Antibody substitutions against a Peribacillus NUMOD4 domain protein

A strand tyrosine stood out in the binding site on the NUMOD4 domain-containing protein from Peribacillus, with the first and second light-chain CDRs of an antibody Fv gathered around it. All structures and outcomes here were computed, and only experiments could confirm them.

Target sequence: MRENREEKWYPITGYDQKCDISNFGRVRELRGSSYIDITHVQNAGKSYVYLSKDGKNMLKNIAPLQKRFIKEGE

Starting Fv: VH: QVQLQESGPGLVKPSETLSLTCTVSGGSISGYSWSWIRQPPGKGLEWIGYISYSGSTNYNPSLKSRVTISVDTAKNQFSLNLNSVTAADTAVYYCARGLPVKTIGGNRIGGLDVWGQGTPVTVSS VL: DIVMTQSPLSLPVTPGEPASMSCRSSQSLQNRNYILYLDWYLQKPGQSPQLLIYLALFQASGVSDRFSGSGSGTNFTLKISRVEAEDVGVYYCMQSRGSTLTFGPGTKVDIK

HC and LC mark the antibody's heavy and light chains, numbered sequentially, and residues without a chain label belong to the target. That tyrosine, Y50, initially lay against LC Y34, LC I35, LC L36, LC L57 and LC F58, while HC T103 in CDR-H3 rested on T39. Each variant was built on the best design so far and compared with it.

1. The HC I104Y + LC L57F + LC F58L variant was predicted to bind the target worse. LC L58 lost the contact that phenylalanine had made with Y50, LC F57 traded M58 for N57, and HC Y104 found no steady partner. New contacts with V41 and Q42 appeared elsewhere, but the hydrogen bond from LC S72 to the G55 backbone disappeared. Lost aromatic packing may have contributed, though no substitution was isolated. The starting design was kept.

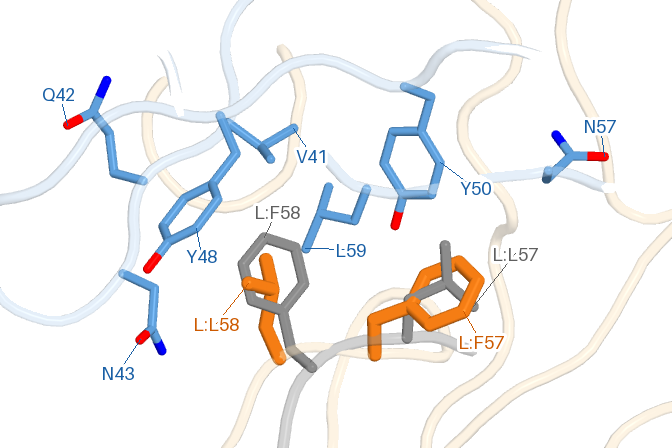
LC F58L and LC L57F near Y48, Y50, N57 and L59, with old side chains gray, new ones orange and target residues blue. The close-ups each come from a single predicted structure, whose polar contacts are dashed; the text goes by what most predictions agree on, which may be fewer bonds.

2. HC I104T came up as a predicted affinity gain and was carried forward. Isoleucine had only grazed T39 and H40 in a target loop. Threonine settled against H40 and hydrogen-bonded to its backbone, and the two main chains bonded as well. A small side chain bearing a hydroxyl probably suited this accessible backbone better than a bulkier hydrocarbon.

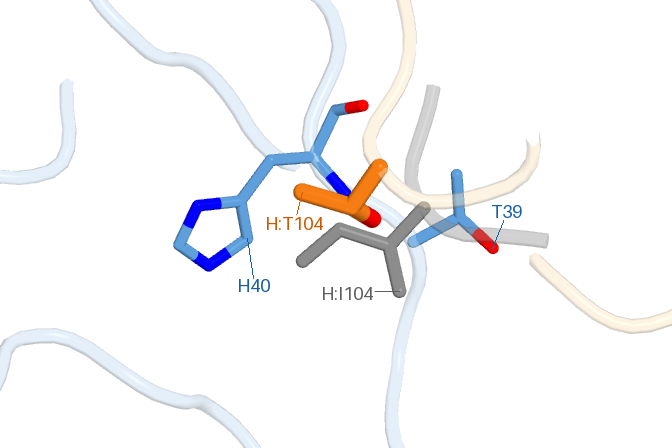
HC I104T beside T39 and H40.

3. The HC T104R + LC N33R + LC Y34G variant was expected to bind far less avidly than the best design so far. No reliable binding arrangement emerged. The original residues had hydrogen-bonded to H40, T39 and E29, respectively. Long arginines may have fitted poorly where short polar groups had sat, and glycine left no ring to lay against Y50.

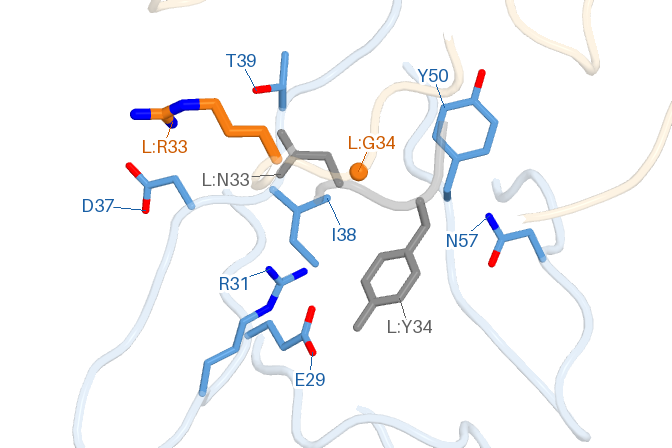
LC Y34G and LC N33R near E29, T39, Y50 and N57.

4. LC R32F + LC I35V + LC F58Y made for a far worse predicted binder. The Fv could not be placed with confidence, so its new contacts were unknown. Valine shortened a side chain that had touched T39, V41 and Y50, and tyrosine added a hydroxyl to a ring surrounded by V41, N43, Y48, Y50 and L59. Either seemingly conservative change, or the phenylalanine introduced near R31, could have been responsible.

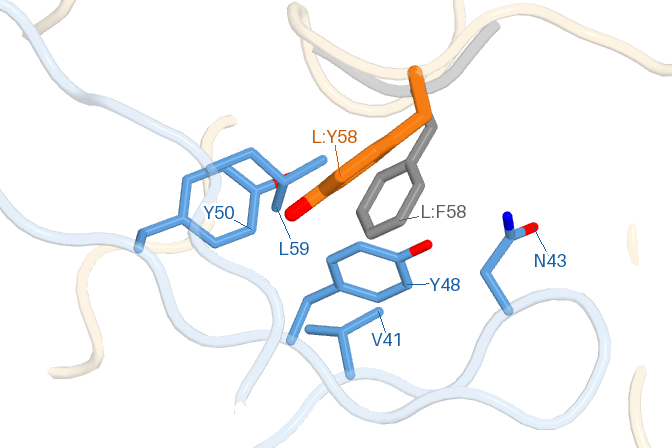
LC F58Y, overlaid on the earlier design's pose, among V41, N43, Y48, Y50 and L59.

5. In the LC N33L + LC I35V + LC F58H variant, the modelled hold on the target was far weaker. There was no dependable complex to inspect. Leucine could not reproduce asparagine's side-chain hydrogen bonding at T39, valine had less reach, and histidine offered a smaller, more polar ring toward Y48 and Y50. Their effects could not be separated.

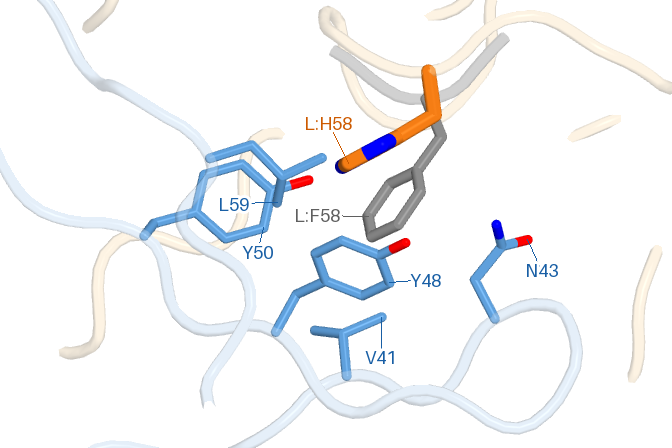
LC F58H, superposed on the earlier design's pose, near Y48, Y50 and L59.

6. The HC T104Y + HC G105S + LC F58I variant was computed to bind much worse. HC Y104 gave up the H40 hydrogen bonds and merely brushed T39, while HC S105 made no lasting contact. Nearby, HC K102 let go of Q42 and HC T103 of V41, suggesting that CDR-H3 had shifted. LC I58 retained only N43 and L59, so both chains had lost contacts.

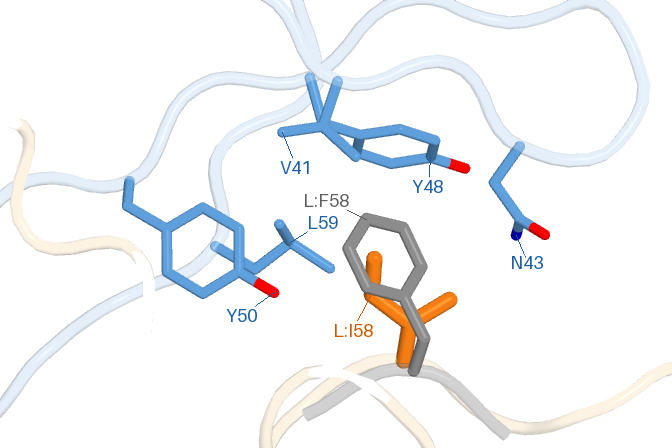
LC F58I with V41, N43, Y48, Y50 and L59.

7. LC L36D registered as a large predicted affinity loss. This CDR-L1 leucine had lain against Y50 and N57, and with aspartate the Fv had no well-defined position. The likely cost was exchanging nonpolar packing for a carboxylate that would have to shed water beside an aromatic ring.

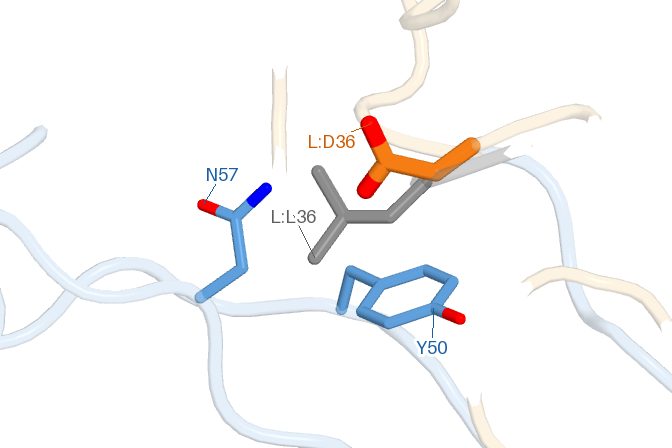
LC L36D beside Y50 and N57.

8. The HC L99I + HC V101I + LC N33S variant was expected to bind more avidly, and became the best design so far. Serine preserved the hydrogen bonds to T39 and its backbone while also touching I38. HC I99, like the leucine before it, had no steady contact, and HC I101 only skimmed V41. The shorter polar side chain may have fitted the target loop better, but indirect help from the heavy chain remained possible.

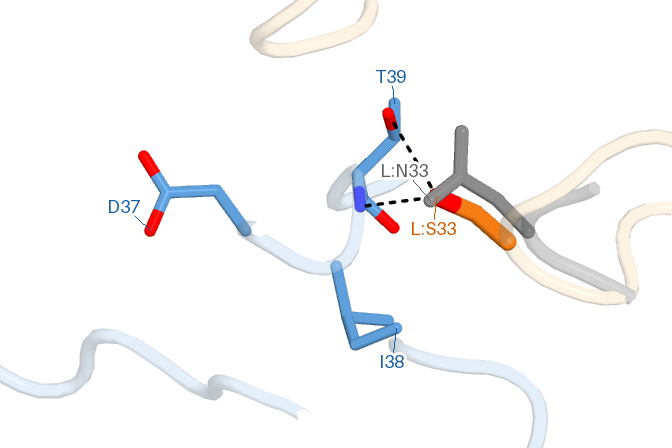
LC N33S alongside D37, I38 and T39.

9. HC Y53F + HC G105K + HC N107Y made for a better predicted binder, and all three substitutions were retained. HC K105 leaned on T39, which glycine had scarcely reached. The other two positions made no steady target contact before or after. Lysine's long aliphatic stem offered a plausible explanation, though it was never tested alone.

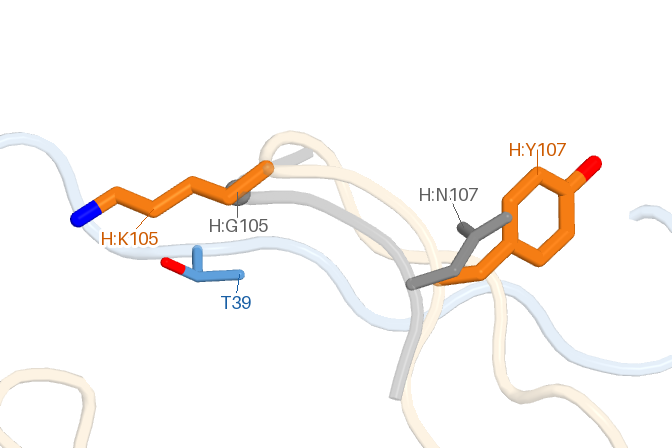
HC G105K and HC N107Y, shown with T39.

10. In the LC I35F variant, the predicted grip on the target was far weaker. Isoleucine had nestled among T39, V41 and Y50, whereas phenylalanine yielded no trustworthy placement. A broad, rigid ring was probably too large for that space.

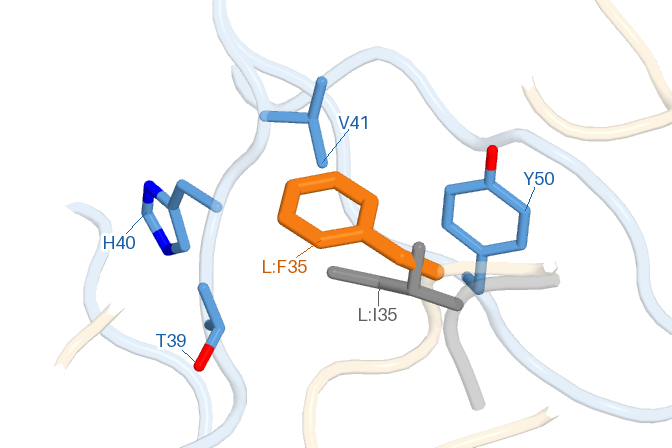
LC I35F, laid over the earlier design's pose, near T39, H40, V41 and Y50.

11. The LC I35L + LC L36Y + LC L55F variant was predicted to bind far worse. All three original residues had contacted Y50, the first two through packing and LC L55 through its backbone. Altered branching and two added rings may have crowded the tyrosine, but the complex was too uncertain to show this.

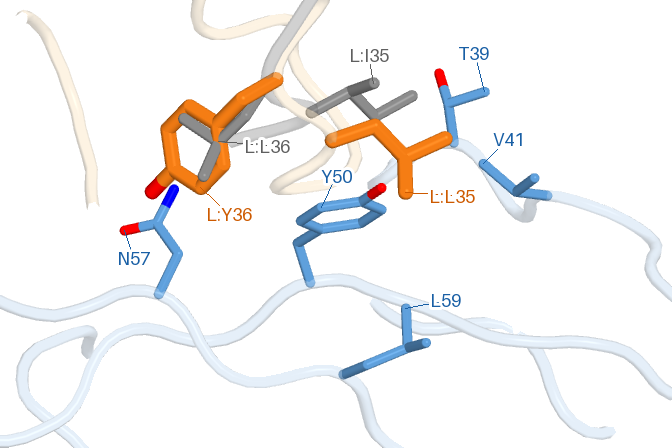
LC I35L and LC L36Y, placed on the earlier design's pose, near V41, Y50 and N57.

12. LC Y54R + LC L55F + LC L57I brought a large computed loss of affinity. The framework residue LC Y54 had hydrogen-bonded to N43, LC L55 had bonded to Y50, and LC L57 had spanned Y50, N57, M58 and L59. Changing charge, bulk and branching together may have distorted CDR-L2, although no convincing bound structure remained to examine.

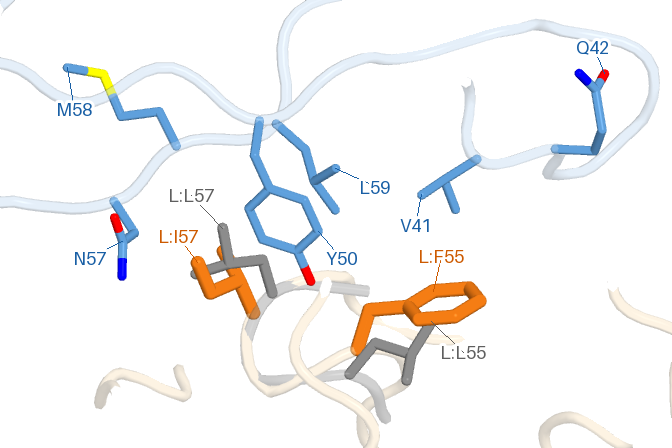
LC L57I and LC L55F near Y50, N57, M58 and L59.

13. The HC K102Q + LC Y34N + LC I35Y variant was expected to bind much less avidly than the best design so far. Its orientation was unresolved. Glutamine could in principle have kept the main-chain bond from HC K102 to Q42, so CDR-L1 seemed the likelier cause. There, one substitution removed the ring touching Q17, E29 and Y50, and the other put a ring where phenylalanine had already fared badly.

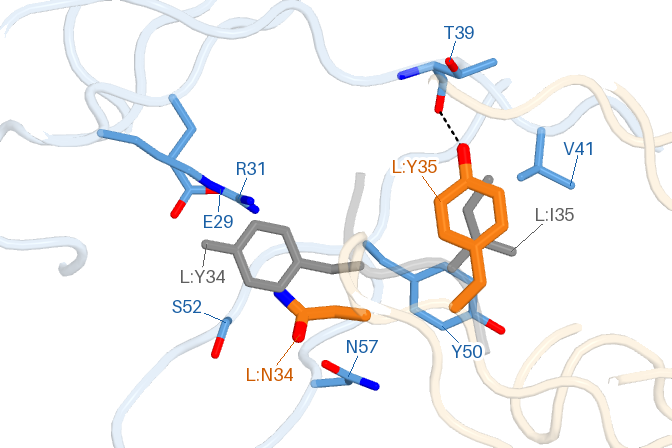
LC Y34N and LC I35Y near E29, T39, V41 and Y50.

14. LC L55N made for a far poorer binder in the prediction. No credible complex formed. Leucine's hydrogen bond to Y50 had come from its backbone, which asparagine shares, so the contacts did not explain the loss. The hydrophobic side chain may have helped hold CDR-L2 in shape.

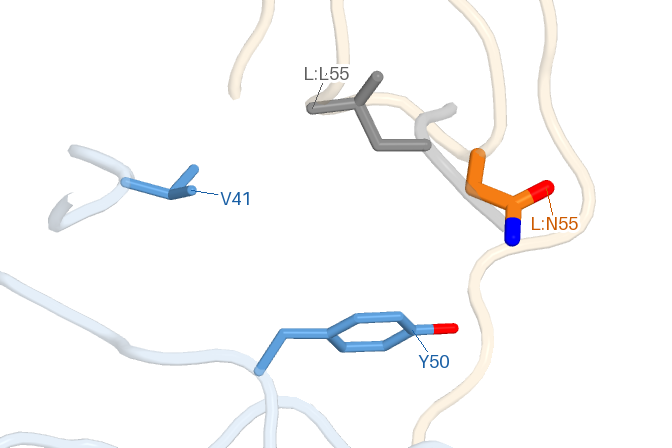
LC L55N with V41 and Y50.

15. In the LC Y34F variant, the modelled hold on the target was weaker. Phenylalanine still met Q17 and Y50, kept the backbone hydrogen bond to N57, and added packing against S52 and N57. However, it lost both the hydrogen bond and the packing with E29. Since only a hydroxyl had been removed, its bond to the glutamate probably mattered.

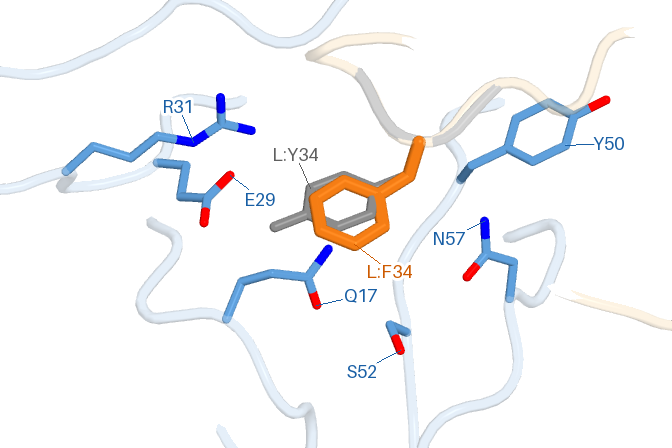
LC Y34F among Q17, E29, Y50, S52 and N57.

16. The LC R32L variant was predicted to bind about as well, and was not adopted. Leucine removed a positive charge close to R31 and kept the backbone hydrogen bond to it. The apparent repulsion had probably cost little, perhaps because water screened it.

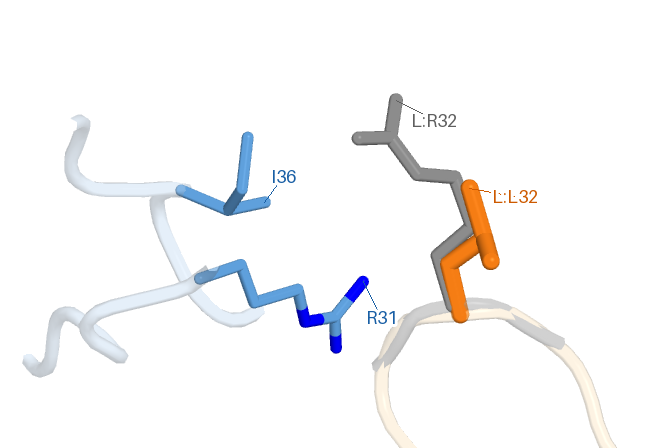
LC R32L beside R31 and I36.

17. LC F58D showed a large predicted drop in affinity. Phenylalanine had covered V41, N43, Y48, Y50 and L59, and aspartate left the binding mode undetermined. A short, charged side chain was presumably a poor match for this mostly nonpolar patch.

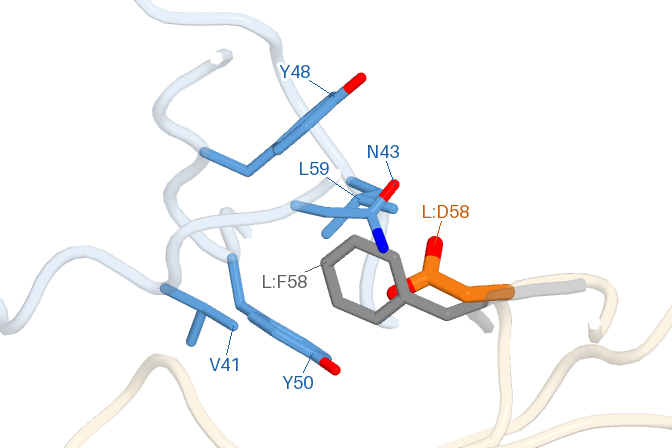
LC F58D, overlaid on the earlier design's pose, among V41, N43, Y48, Y50 and L59.

The best design overall was variant 9, which was predicted to bind far better than the start. It carried HC Y53F + HC L99I + HC V101I + HC I104T + HC G105K + HC N107Y + LC N33S, and its interface was modelled with confidence.

Final Fv: VH: QVQLQESGPGLVKPSETLSLTCTVSGGSISGYSWSWIRQPPGKGLEWIGYISFSGSTNYNPSLKSRVTISVDTAKNQFSLNLNSVTAADTAVYYCARGIPIKTTKGYRIGGLDVWGQGTPVTVSS VL: DIVMTQSPLSLPVTPGEPASMSCRSSQSLQNRSYILYLDWYLQKPGQSPQLLIYLALFQASGVSDRFSGSGSGTNFTLKISRVEAEDVGVYYCMQSRGSTLTFGPGTKVDIK

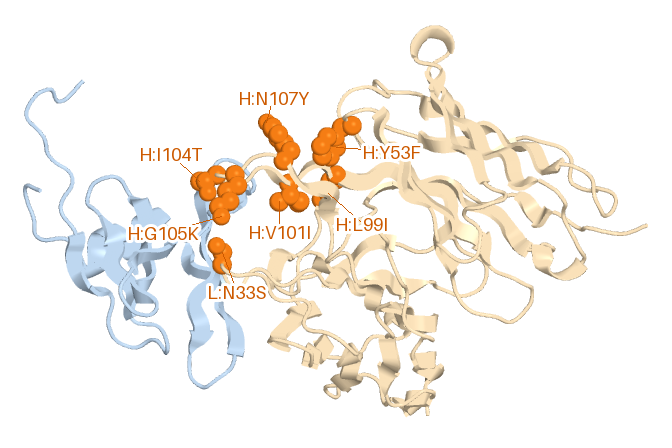
The final complex, with the target pale blue, the binder pale orange and side chains that differ from the start as orange spheres.

The predictions favored keeping the hydrophobic collar around Y50: LC I35, LC L36, LC L55, LC L57 and the ring of LC F58, together with LC Y34 and its hydroxyl directed at E29. Single substitutions argued against aspartate at LC 36 or LC 58, a ring at LC 35, asparagine at LC 55 and removal of that hydroxyl. The evidence for LC L57 came only from combined changes, while LC 32 accepted either arginine or leucine.

The predicted gains were associated with the target's I38 to H40 loop. Threonine at HC 104, bonded to the H40 backbone, had the clearest support, and variants with tyrosine or arginine there fared worse, albeit alongside other changes. LC S33 and HC K105 each belonged to a favorable combination. Overall, the predictions favored small hydrogen-bonding side chains along that loop and closely fitted nonpolar ones around Y50, with no added charge or bulk in the collar.